# Fitting a minibinder to a tetratricopeptide repeat protein

The site posed a problem of mixed chemistry. Its helices and loops set arginines, aspartates and asparagines beside small hydrophobic patches, and covering such a surface means displacing water from groups that are costly to bury without a partner. The target was a tetratricopeptide repeat protein from Streptomyces seoulensis, possibly a single domain of it, and the binder was a 78-residue miniprotein. All structures and binding effects here were computed, not measured, and may be mistaken.

Target sequence: MAARSHPCIYRVSSSLTDAGLYQQAIEYDERTARHSNDIHGPDHPDTLSARNNLAVSYRGAGRVQGALDLRERVLADCERILGDDHPDTLSARSNFANSYRDAGRVQDALNLGERALADCERILGNDHPATLIARSNLARARDAAAAVQQLDTATPATVADLQPPSDASE

Starting binder: MLPPLDASLYRMSVSMLEGFLDFLVDQGVDVIEDPSHPRVRRYRFSVRELPDRQRRQVERLARAARREYRAERARRRA

This is the structural model for those sequences.
């Protein structure tokens, strides 16, 4: 088998400077979203795509609060524009649960993730991609909850000191 | 010709694409943005180094996303 069959397996340079690359991505995505919003409006696919990349970039840069705030707004827009049962709304709800998990708000992540998965299964079925994503997201939230229960036998100050530095990077 | 997974995902749903990217990152998958299309963001990734179980999860999700993309296109044309 030729070695060239997998030329883009890893982004090696980005993994060496991940925080710096995400900061450049954030600056680009913010500018792109503003430009697209001004020209096409907030619901245009280009504007939504730039907001999507911005949320991922915030998360990659450890800017947990920025991702959380953006995903809350995305969910509210989806609920208003598309309704509670639309696949995009269900996906946005599950994504929002991920940002609760990243922020250490594990019970909020569980509550929202369980609702999102249940609705996905009922409305979209077990094989829909949104359902598969929601199931994975809930499993990770449950893993985080199990880890917090183990830490509950430690001093509360130790748990509080584990807050991600992403709050400082906003 | 088989369209890339990335094109299928971000043509169908911003929120679903965002969730898929989170899923890939959570699996330790490096994701590379491909800027070849100005209105459609493409992402390339490899599952070669993942354990078999996680690799099958990613592949199942990718196939499901492509099926939904095709179905969504058909609904918009109807």
């Amino acid at each position: 088998m030729a070695a060239r069959s997998h030329p883009c397996i890893y982004r090696v340079s980005s993994s060496l400077t991940d925080a710096g690359l995400y900061q450049q991505a954030i600056e680009y995505d913010e500018r792109t979203a503003r430009h697209s919003n001004d020209i096409h409006g907030p619901d245009h696919p280009d504007t939504l795509s730039a907001r999507n990349n911005l949320a991922v970039s915030y998360r990659g840069a450890g800017r947990v609060q920025g991702a959380l705030d953006l995903r809350e707004r995305v969910l509210a827009d989806c609920e208003r524009i598309l309704g509670d049962d639309h696949p995009d709304t269900l996906s946005a709800r599950s994504n929002f649960a991920n940002s609760y998990r990243d922020a250490g708000r594990v019970q909020d992540a569980l509550n929202l993730g369980e609702r999102a998965l249940a609705d996905c299964e009922r409305i979209l079925g077990n094989d829909h991609p949104a359902t598969l994503i929601a199931r994975s997201n809930l499993a990770r939230a449950r893993d985080a909850a199990a880890a917090v229960q183990q830490l509950d036998t430690a001093t509360p100050a130790t748990v509080a000191d584990l807050q991600p530095p992403s709050d400082a990077s906003e | 010709m088989l369209p890339p997974l990335d094109a299928s995902l971000y043509r169908m749903s911003v929120s679903m694409l965002e969730g898929f990217l989170d899923f890939l990152v959570d699996q330790g998958v490096d994701v590379i943005e491909d800027p070849s299309h100005p209105r459609v963001r493409r992402y390339r990734f490899s599952v070669r180094e993942l354990p078999d179980r996680q690799r099958r999860q990613v592949e199942r999700l990718a196939r499901a996303a492509r099926r939904e993309y095709r179905a969504e296109r058909a609904r918009r044309r109807a």

Each variant was built on the running best and compared with it. Swaps always refer to the binder, and residues of the target are labelled as such.

## 1. F23S, V31D, L61I, A64I

F23 in helix 1 had rested on target S136, while loop residue V31 had no lasting contact. In helix 2, L61 had covered target P129, L132 and I133, and A64 had touched that same proline.

The variant ranked far lower and gave no reliable pose. Losing the aromatic ring or crowding the proline with branched side chains could each have contributed.

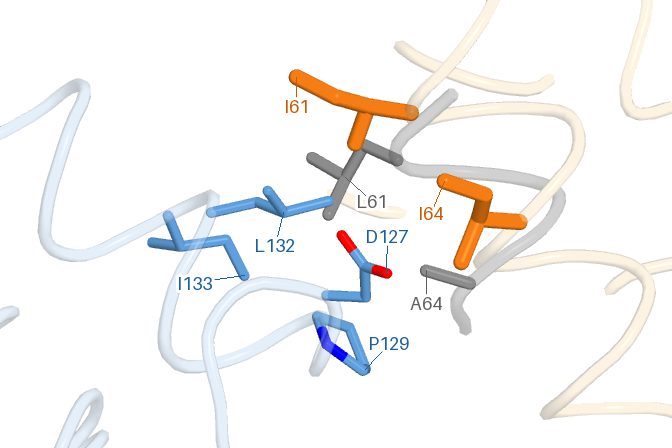
L61I and A64I near target D127, P129, L132 and I133, with the variant laid onto the earlier pose (old side chains gray, new ones orange, target residues blue). The close-ups each come from a single predicted structure, whose polar contacts are dashed; the text follows the consensus of the predictions, so the two can differ.

## 2. L17F, E18K

Both swaps fell in helix 1. L17 had grazed target N52, and E18 had contacted N52 and formed a salt bridge with target R71.

The predicted loss was large, and no placement could be trusted. Lysine may have been repelled by the arginine, or phenylalanine may have been too bulky.

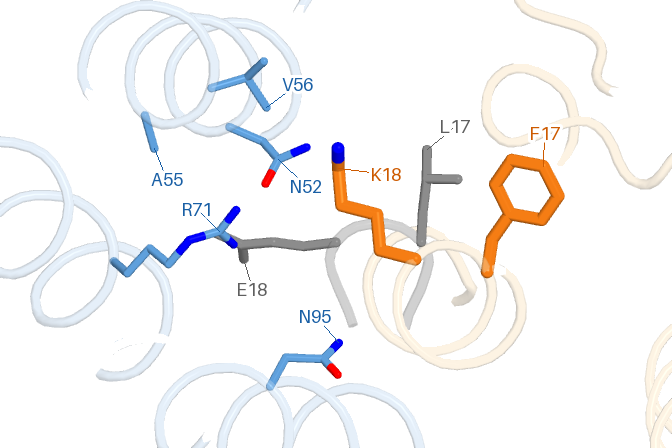
E18K and L17F with target N52, A55, V56, R71 and N95.

## 3. D22M, R48K, A64Q

D22 in helix 1 had paired with target R59 and R71 and hydrogen-bonded to target N98. Loop residue R48 had no steady partner, and A64 had sat on target P129.

This was a much poorer predicted binder, with no dependable pose. Methionine could not replace a carboxylate between arginines, a plausible cause, though glutamine also added bulk at 64.

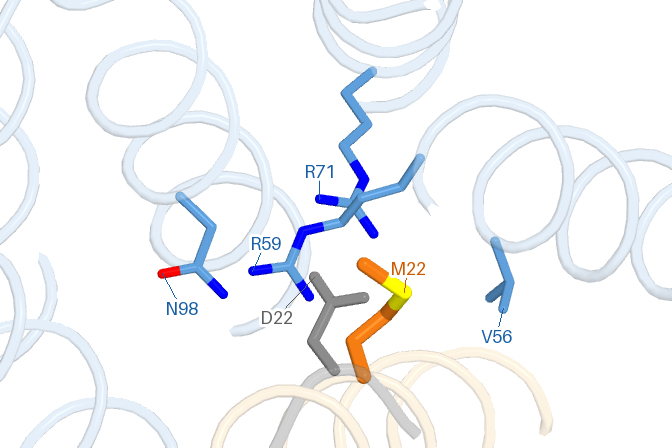
D22M near target V56, R59, R71 and N98, with the variant laid onto the earlier pose.

## 4. D26E, R60L, E68Q

D26 in helix 1 had formed salt bridges with target R59, R101 and R140. In helix 2, R60 had paired with target D127 and leaned on L132, while E68 had lain against target H128 and P129.

The variant scored below the starting design. In a shifted pose, E26 kept the salt bridges but came near the like charge of target D102. L60 lost the ion pair and only brushed L132, while Q68 packed as before. Either the new repulsion or the missing pair could have accounted for the drop.

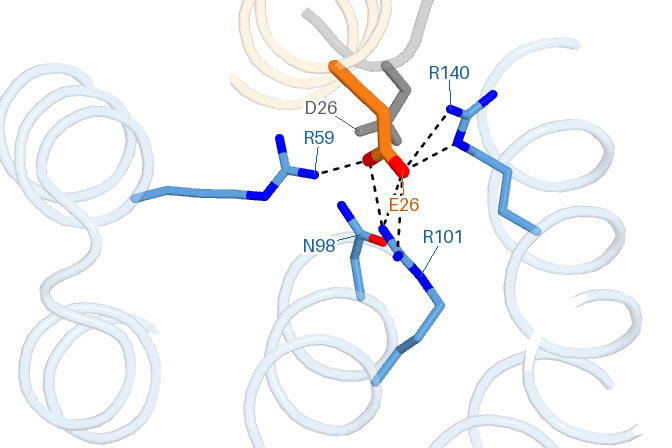
D26E with target R59, N98, R101 and R140.

## 5. P35R, A65L

Loop residue P35 had made no steady contact, and A65 in helix 2 had scarcely reached target P129.

Predicted binding was improved, and both swaps entered the running best. R35 formed a salt bridge with target D29 and L65 packed on P129, although the pose moved and binder D26 lost its backbone hydrogen bond to target R140. The longer side chains probably reached unused surface, but their contributions could not be separated.

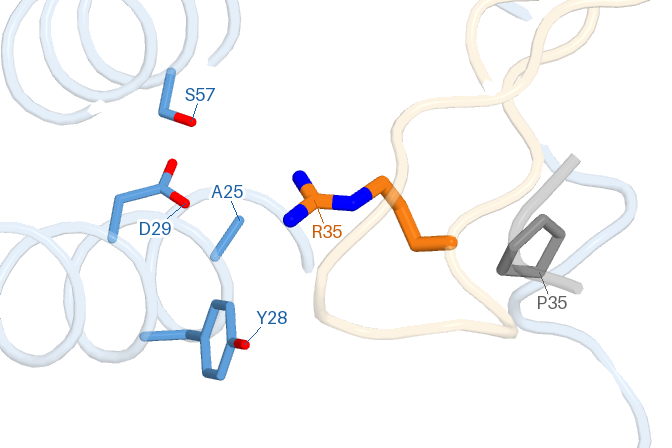
P35R near target A25, Y28, D29 and S57, with the old binder laid onto the new pose.

## 6. R39L, A64N

R39, in a loop, had brushed target Y28, and A64 had packed on target P129.

The pair ranked far below the running best. L39 settled on Y28 and N64 still met P129, but the binder shifted, parting its S13 from target D88, its M16 from P129 and its R35 from target D29. A larger, polar residue against the proline may have displaced helix 2.

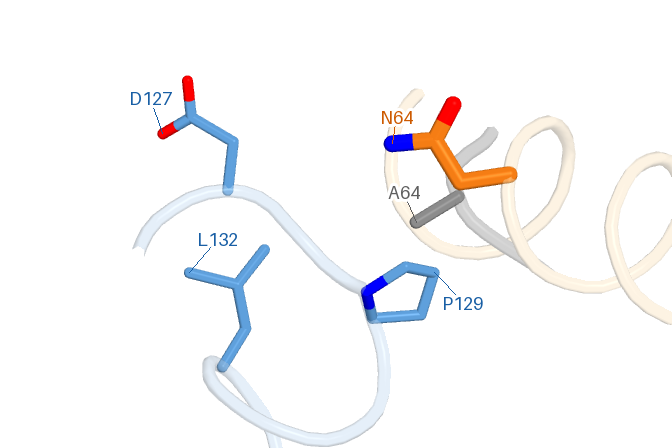
A64N with target D127, P129 and L132.

## 7. R39W, R41T, R67N

R39 had lightly touched target Y28, and R67 in helix 2 had just reached target D127. Loop residue R41 had paired with target D29 and hydrogen-bonded to target N53 and S57.

The result was a predicted loss. W39 gained no real hold on Y28, T41 and N67 had no steady partners, and in the shifted pose binder D30 lost its salt bridge to target R11. Threonine was probably too short to maintain the polar network at 41.

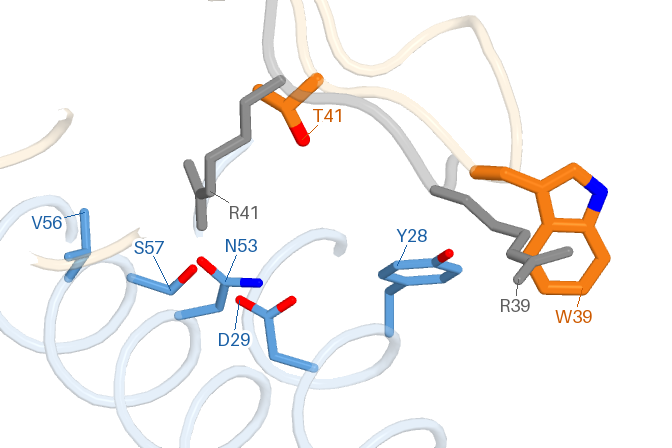
R41T and R39W with target Y28, D29, N53, V56 and S57.

## 8. R39M, R44H, A64H

R39 had skimmed target Y28, R44 in strand 3 had no regular contact, and A64 had rested on target P129.

This variant was a poorer predicted binder. M39 packed on Y28, H64 stayed on P129 and H44 found no partner, while binder S13 lost its hydrogen bond to target D88. The contacts explained little, though enlarging residue 64 and removing R39 had each accompanied earlier losses.

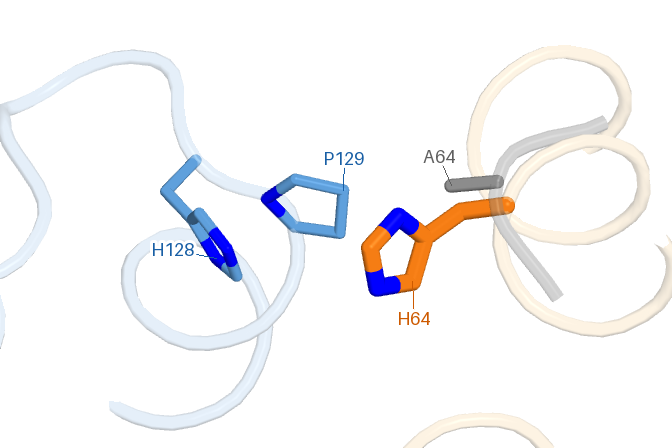
A64H near target H128 and P129, with the old binder laid onto the new pose.

## 9. S8A, M16D, F23Y, I32E

Loop residue S8 had no steady contact. In helix 1, M16 had packed on target P129 and A130, and F23 on target S136. I32 in strand 2 had grazed target I9 and Y10.

Predicted binding was essentially unchanged, and the swaps were not kept. The pose shifted, D16 traded hydrophobic packing for a hydrogen bond to target S91, and E32 paired with target R11. Y23 stayed on S136 and A8 remained unengaged. Polar gains may have offset the lost packing.

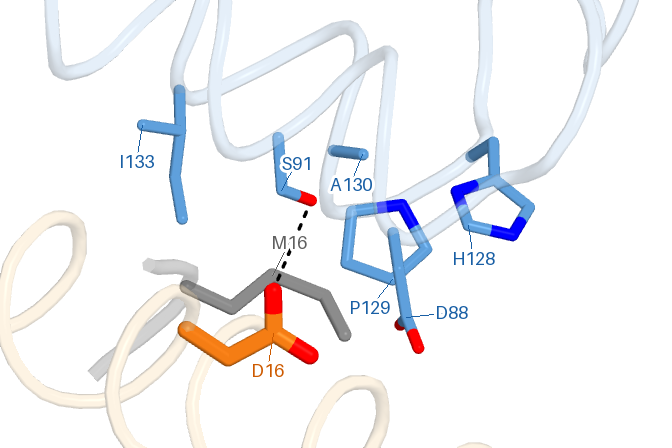
M16D with target D88, S91, H128, P129, A130 and I133.

## 10. M16L, E18A, V31I

M16 had lain on target P129 and A130. E18 had by now come to rest on target V56, pairing with R59 and R71. V31 had packed on target V12, with a hydrogen bond between their backbones.

The variant ranked higher and became the running best. L16 kept the packing and added a backbone hydrogen bond to target D88, which binder S15 also engaged more fully. A18 sat on target N52, and I31 on V12. Helix 1 may have seated more closely. The salt bridges of E18 were dispensable here, suggesting that the loss in variant 2 had come from the positive charge or from L17F.

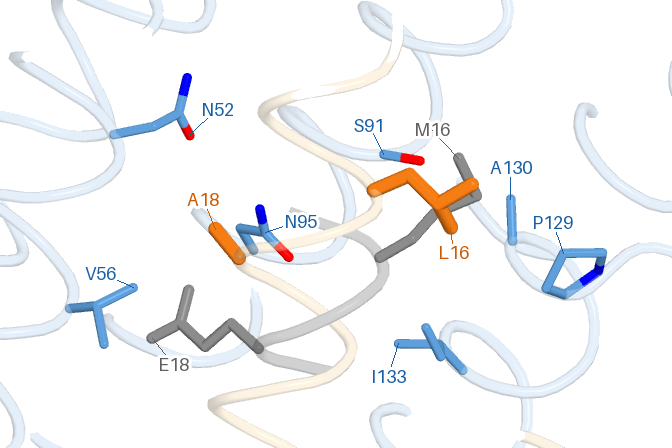
M16L and E18A with target N52, V56, S91, N95, P129, A130 and I133.

## 11. S15E, I31V

S15 in helix 1 had hydrogen-bonded to target N52, D88 and N95 while nestling against S91 and A92. I31 had packed on target V12.

Predicted binding was reduced. E15 reached target C78 but no longer hydrogen-bonded to D88, and neither did the backbone of binder L16. V31 slipped off V12. A long, acidic side chain probably fitted poorly beside the aspartate, although the change at 31 may have shared the cost.

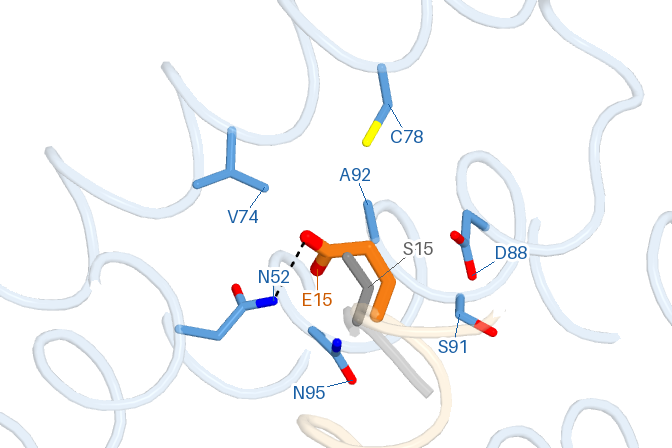
S15E with target N52, V74, C78, D88, S91, A92 and N95.

## 12. L16H, I31T, L61G, A64L

L16 had bonded to target D88 through its backbone and packed on P129 and A130. I31 had touched target V12, L61 had covered target P129, L132 and I133, and A64 had adjoined the proline.

The variant scored far below the running best and had no credible pose. Glycine removed a hydrophobic side chain and tends to weaken helices, so L61G was a likely contributor among several disruptive swaps.

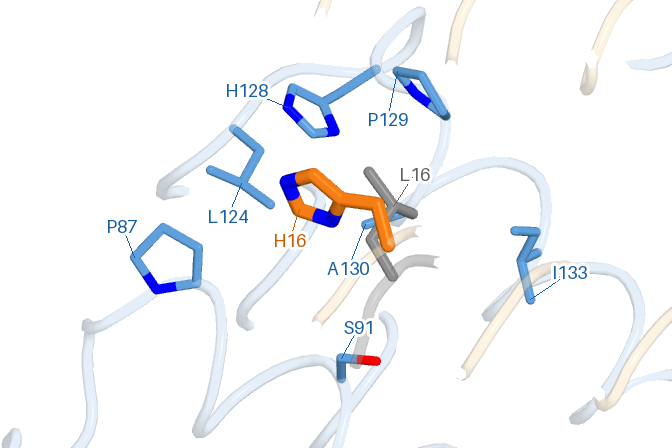
L16H with target P87, S91, L124, H128, P129, A130 and I133.

## 13. D30G, Y43L, Q57I, E68R

Loop residue D30 had paired with target R11. Y43 in strand 3 and Q57 in helix 2 had only skimmed target N53 and S136, respectively. E68 had hydrogen-bonded to target H128 and packed on it and P129.

A large predicted loss followed, with the pose left uncertain. Removing the acids at 30 and 68 may have cost polar anchors at separate ends of the site.

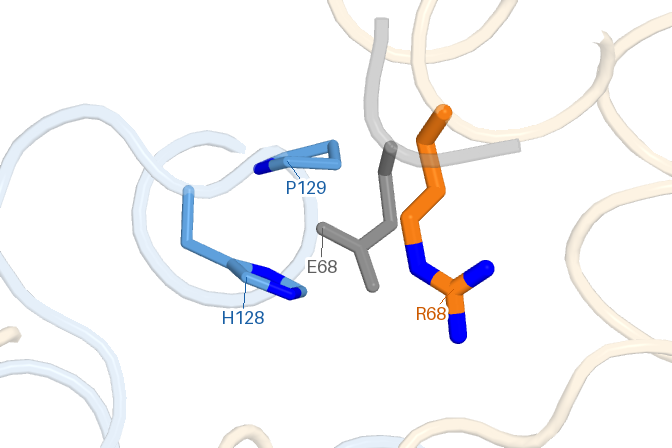
E68R near target H128 and P129, with the variant laid onto the earlier pose.

## 14. D22N, E33I, R41K

D22 had bridged target R59 and R71 and hydrogen-bonded to N98. E33 in strand 2 had hydrogen-bonded to target Y10, and R41 now only brushed target N53.

Predicted binding was sharply reduced. N22 retained just a hydrogen bond to R59, I33 packed on Y10, and K41 paired with target D29. Asparagine is nearly the shape of aspartate, so together with variant 3 this pointed to the charge at 22, though neither variant isolated it.

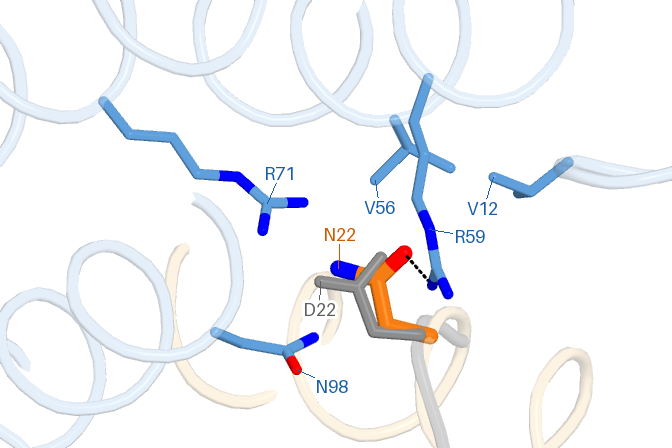
D22N with target V12, V56, R59, R71 and N98.

## 15. L16H, D30N, R44K

L16 had packed on target P129 and A130 and bonded to D88 through its backbone. D30 had paired with target R11, and R44 had no steady partner.

The variant ranked much lower. H16 turned toward target P87, S91 and H128, N30 lost the salt bridge, and K44 stayed unengaged. As the pose shifted, the backbone of binder residues 14 to 16 lost its hydrogen bonds to D88. Since aspartate at 16 had been tolerated in variant 9, the ring's shape seemed a likelier problem than polarity, alongside the lost charge at 30.

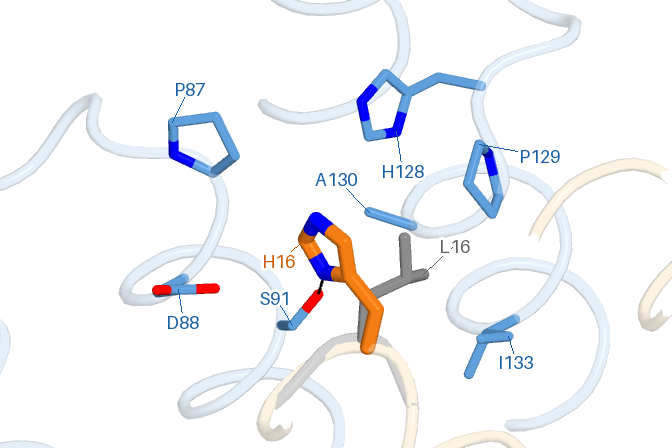
L16H with target P87, D88, S91, H128, P129, A130 and I133.

## 16. P4D, V14P, I32V, A62V

V14, at the start of helix 1, had packed on target L48 and S49 and made a backbone hydrogen bond to D88. I32 had touched target I9. P4 in strand 1 and A62 in helix 2 had no steady contacts.

The variant was a better predicted binder, and all its swaps were kept. P14 gave up the hydrogen bond but packed on target S49, N52 and D88. V32 only grazed target P7, C8 and Y10, while D4 and V62 stayed unengaged. Proline suits a helix's first turn and may have stiffened it, but the contacts did not establish the cause.

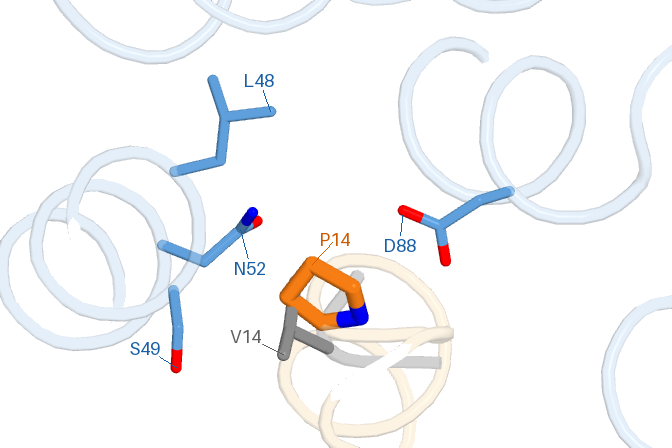
V14P with target L48, S49, N52 and D88.

## The final design and what the target wanted

Variant 16 was the overall best, carrying P4D, V14P, M16L, E18A, V31I, I32V, P35R, A62V and A65L. It ranked far above the start, with a confidently predicted interface.

Final binder: MLPDLDASLYRMSPSLLAGFLDFLVDQGVDIVEDRSHPRVRRYRFSVRELPDRQRRQVERLVRALRREYRAERARRRA

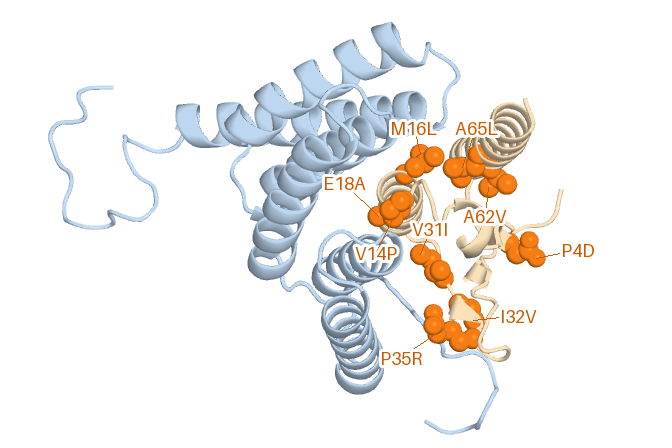
The whole final complex, with the target pale blue, the binder pale orange and side chains that differ from the start as orange spheres.

Because swaps always came in groups, preferences at single positions remained inferences. Along helix 1, the predictions favored compact residues near target N52 and D88: proline at 14, a hydrogen-bonding serine at 15 and alanine at 18, with leucine at 16 reaching target P129. Further along, they favored nonpolar L21 and V25, an aromatic ring at 23, and aspartates at 22 and 26 facing target R59, R71, R101 and R140.

On helix 2, they favored leucines at 61 and 65 and a small alanine at 64 over the patch around target P129, flanked by R60 pairing with target D127 and E68 beside H128. At the edge, binder D30 paired with target R11, while I31, E33 and R35 met target Y10, C8 and Y28, respectively.

The changes to avoid, judging by the poorer predicted binders, were neutralizing 22 or 30, enlarging 64, trimming 61 to glycine, and placing glutamate at 15, histidine at 16 or lysine at 18.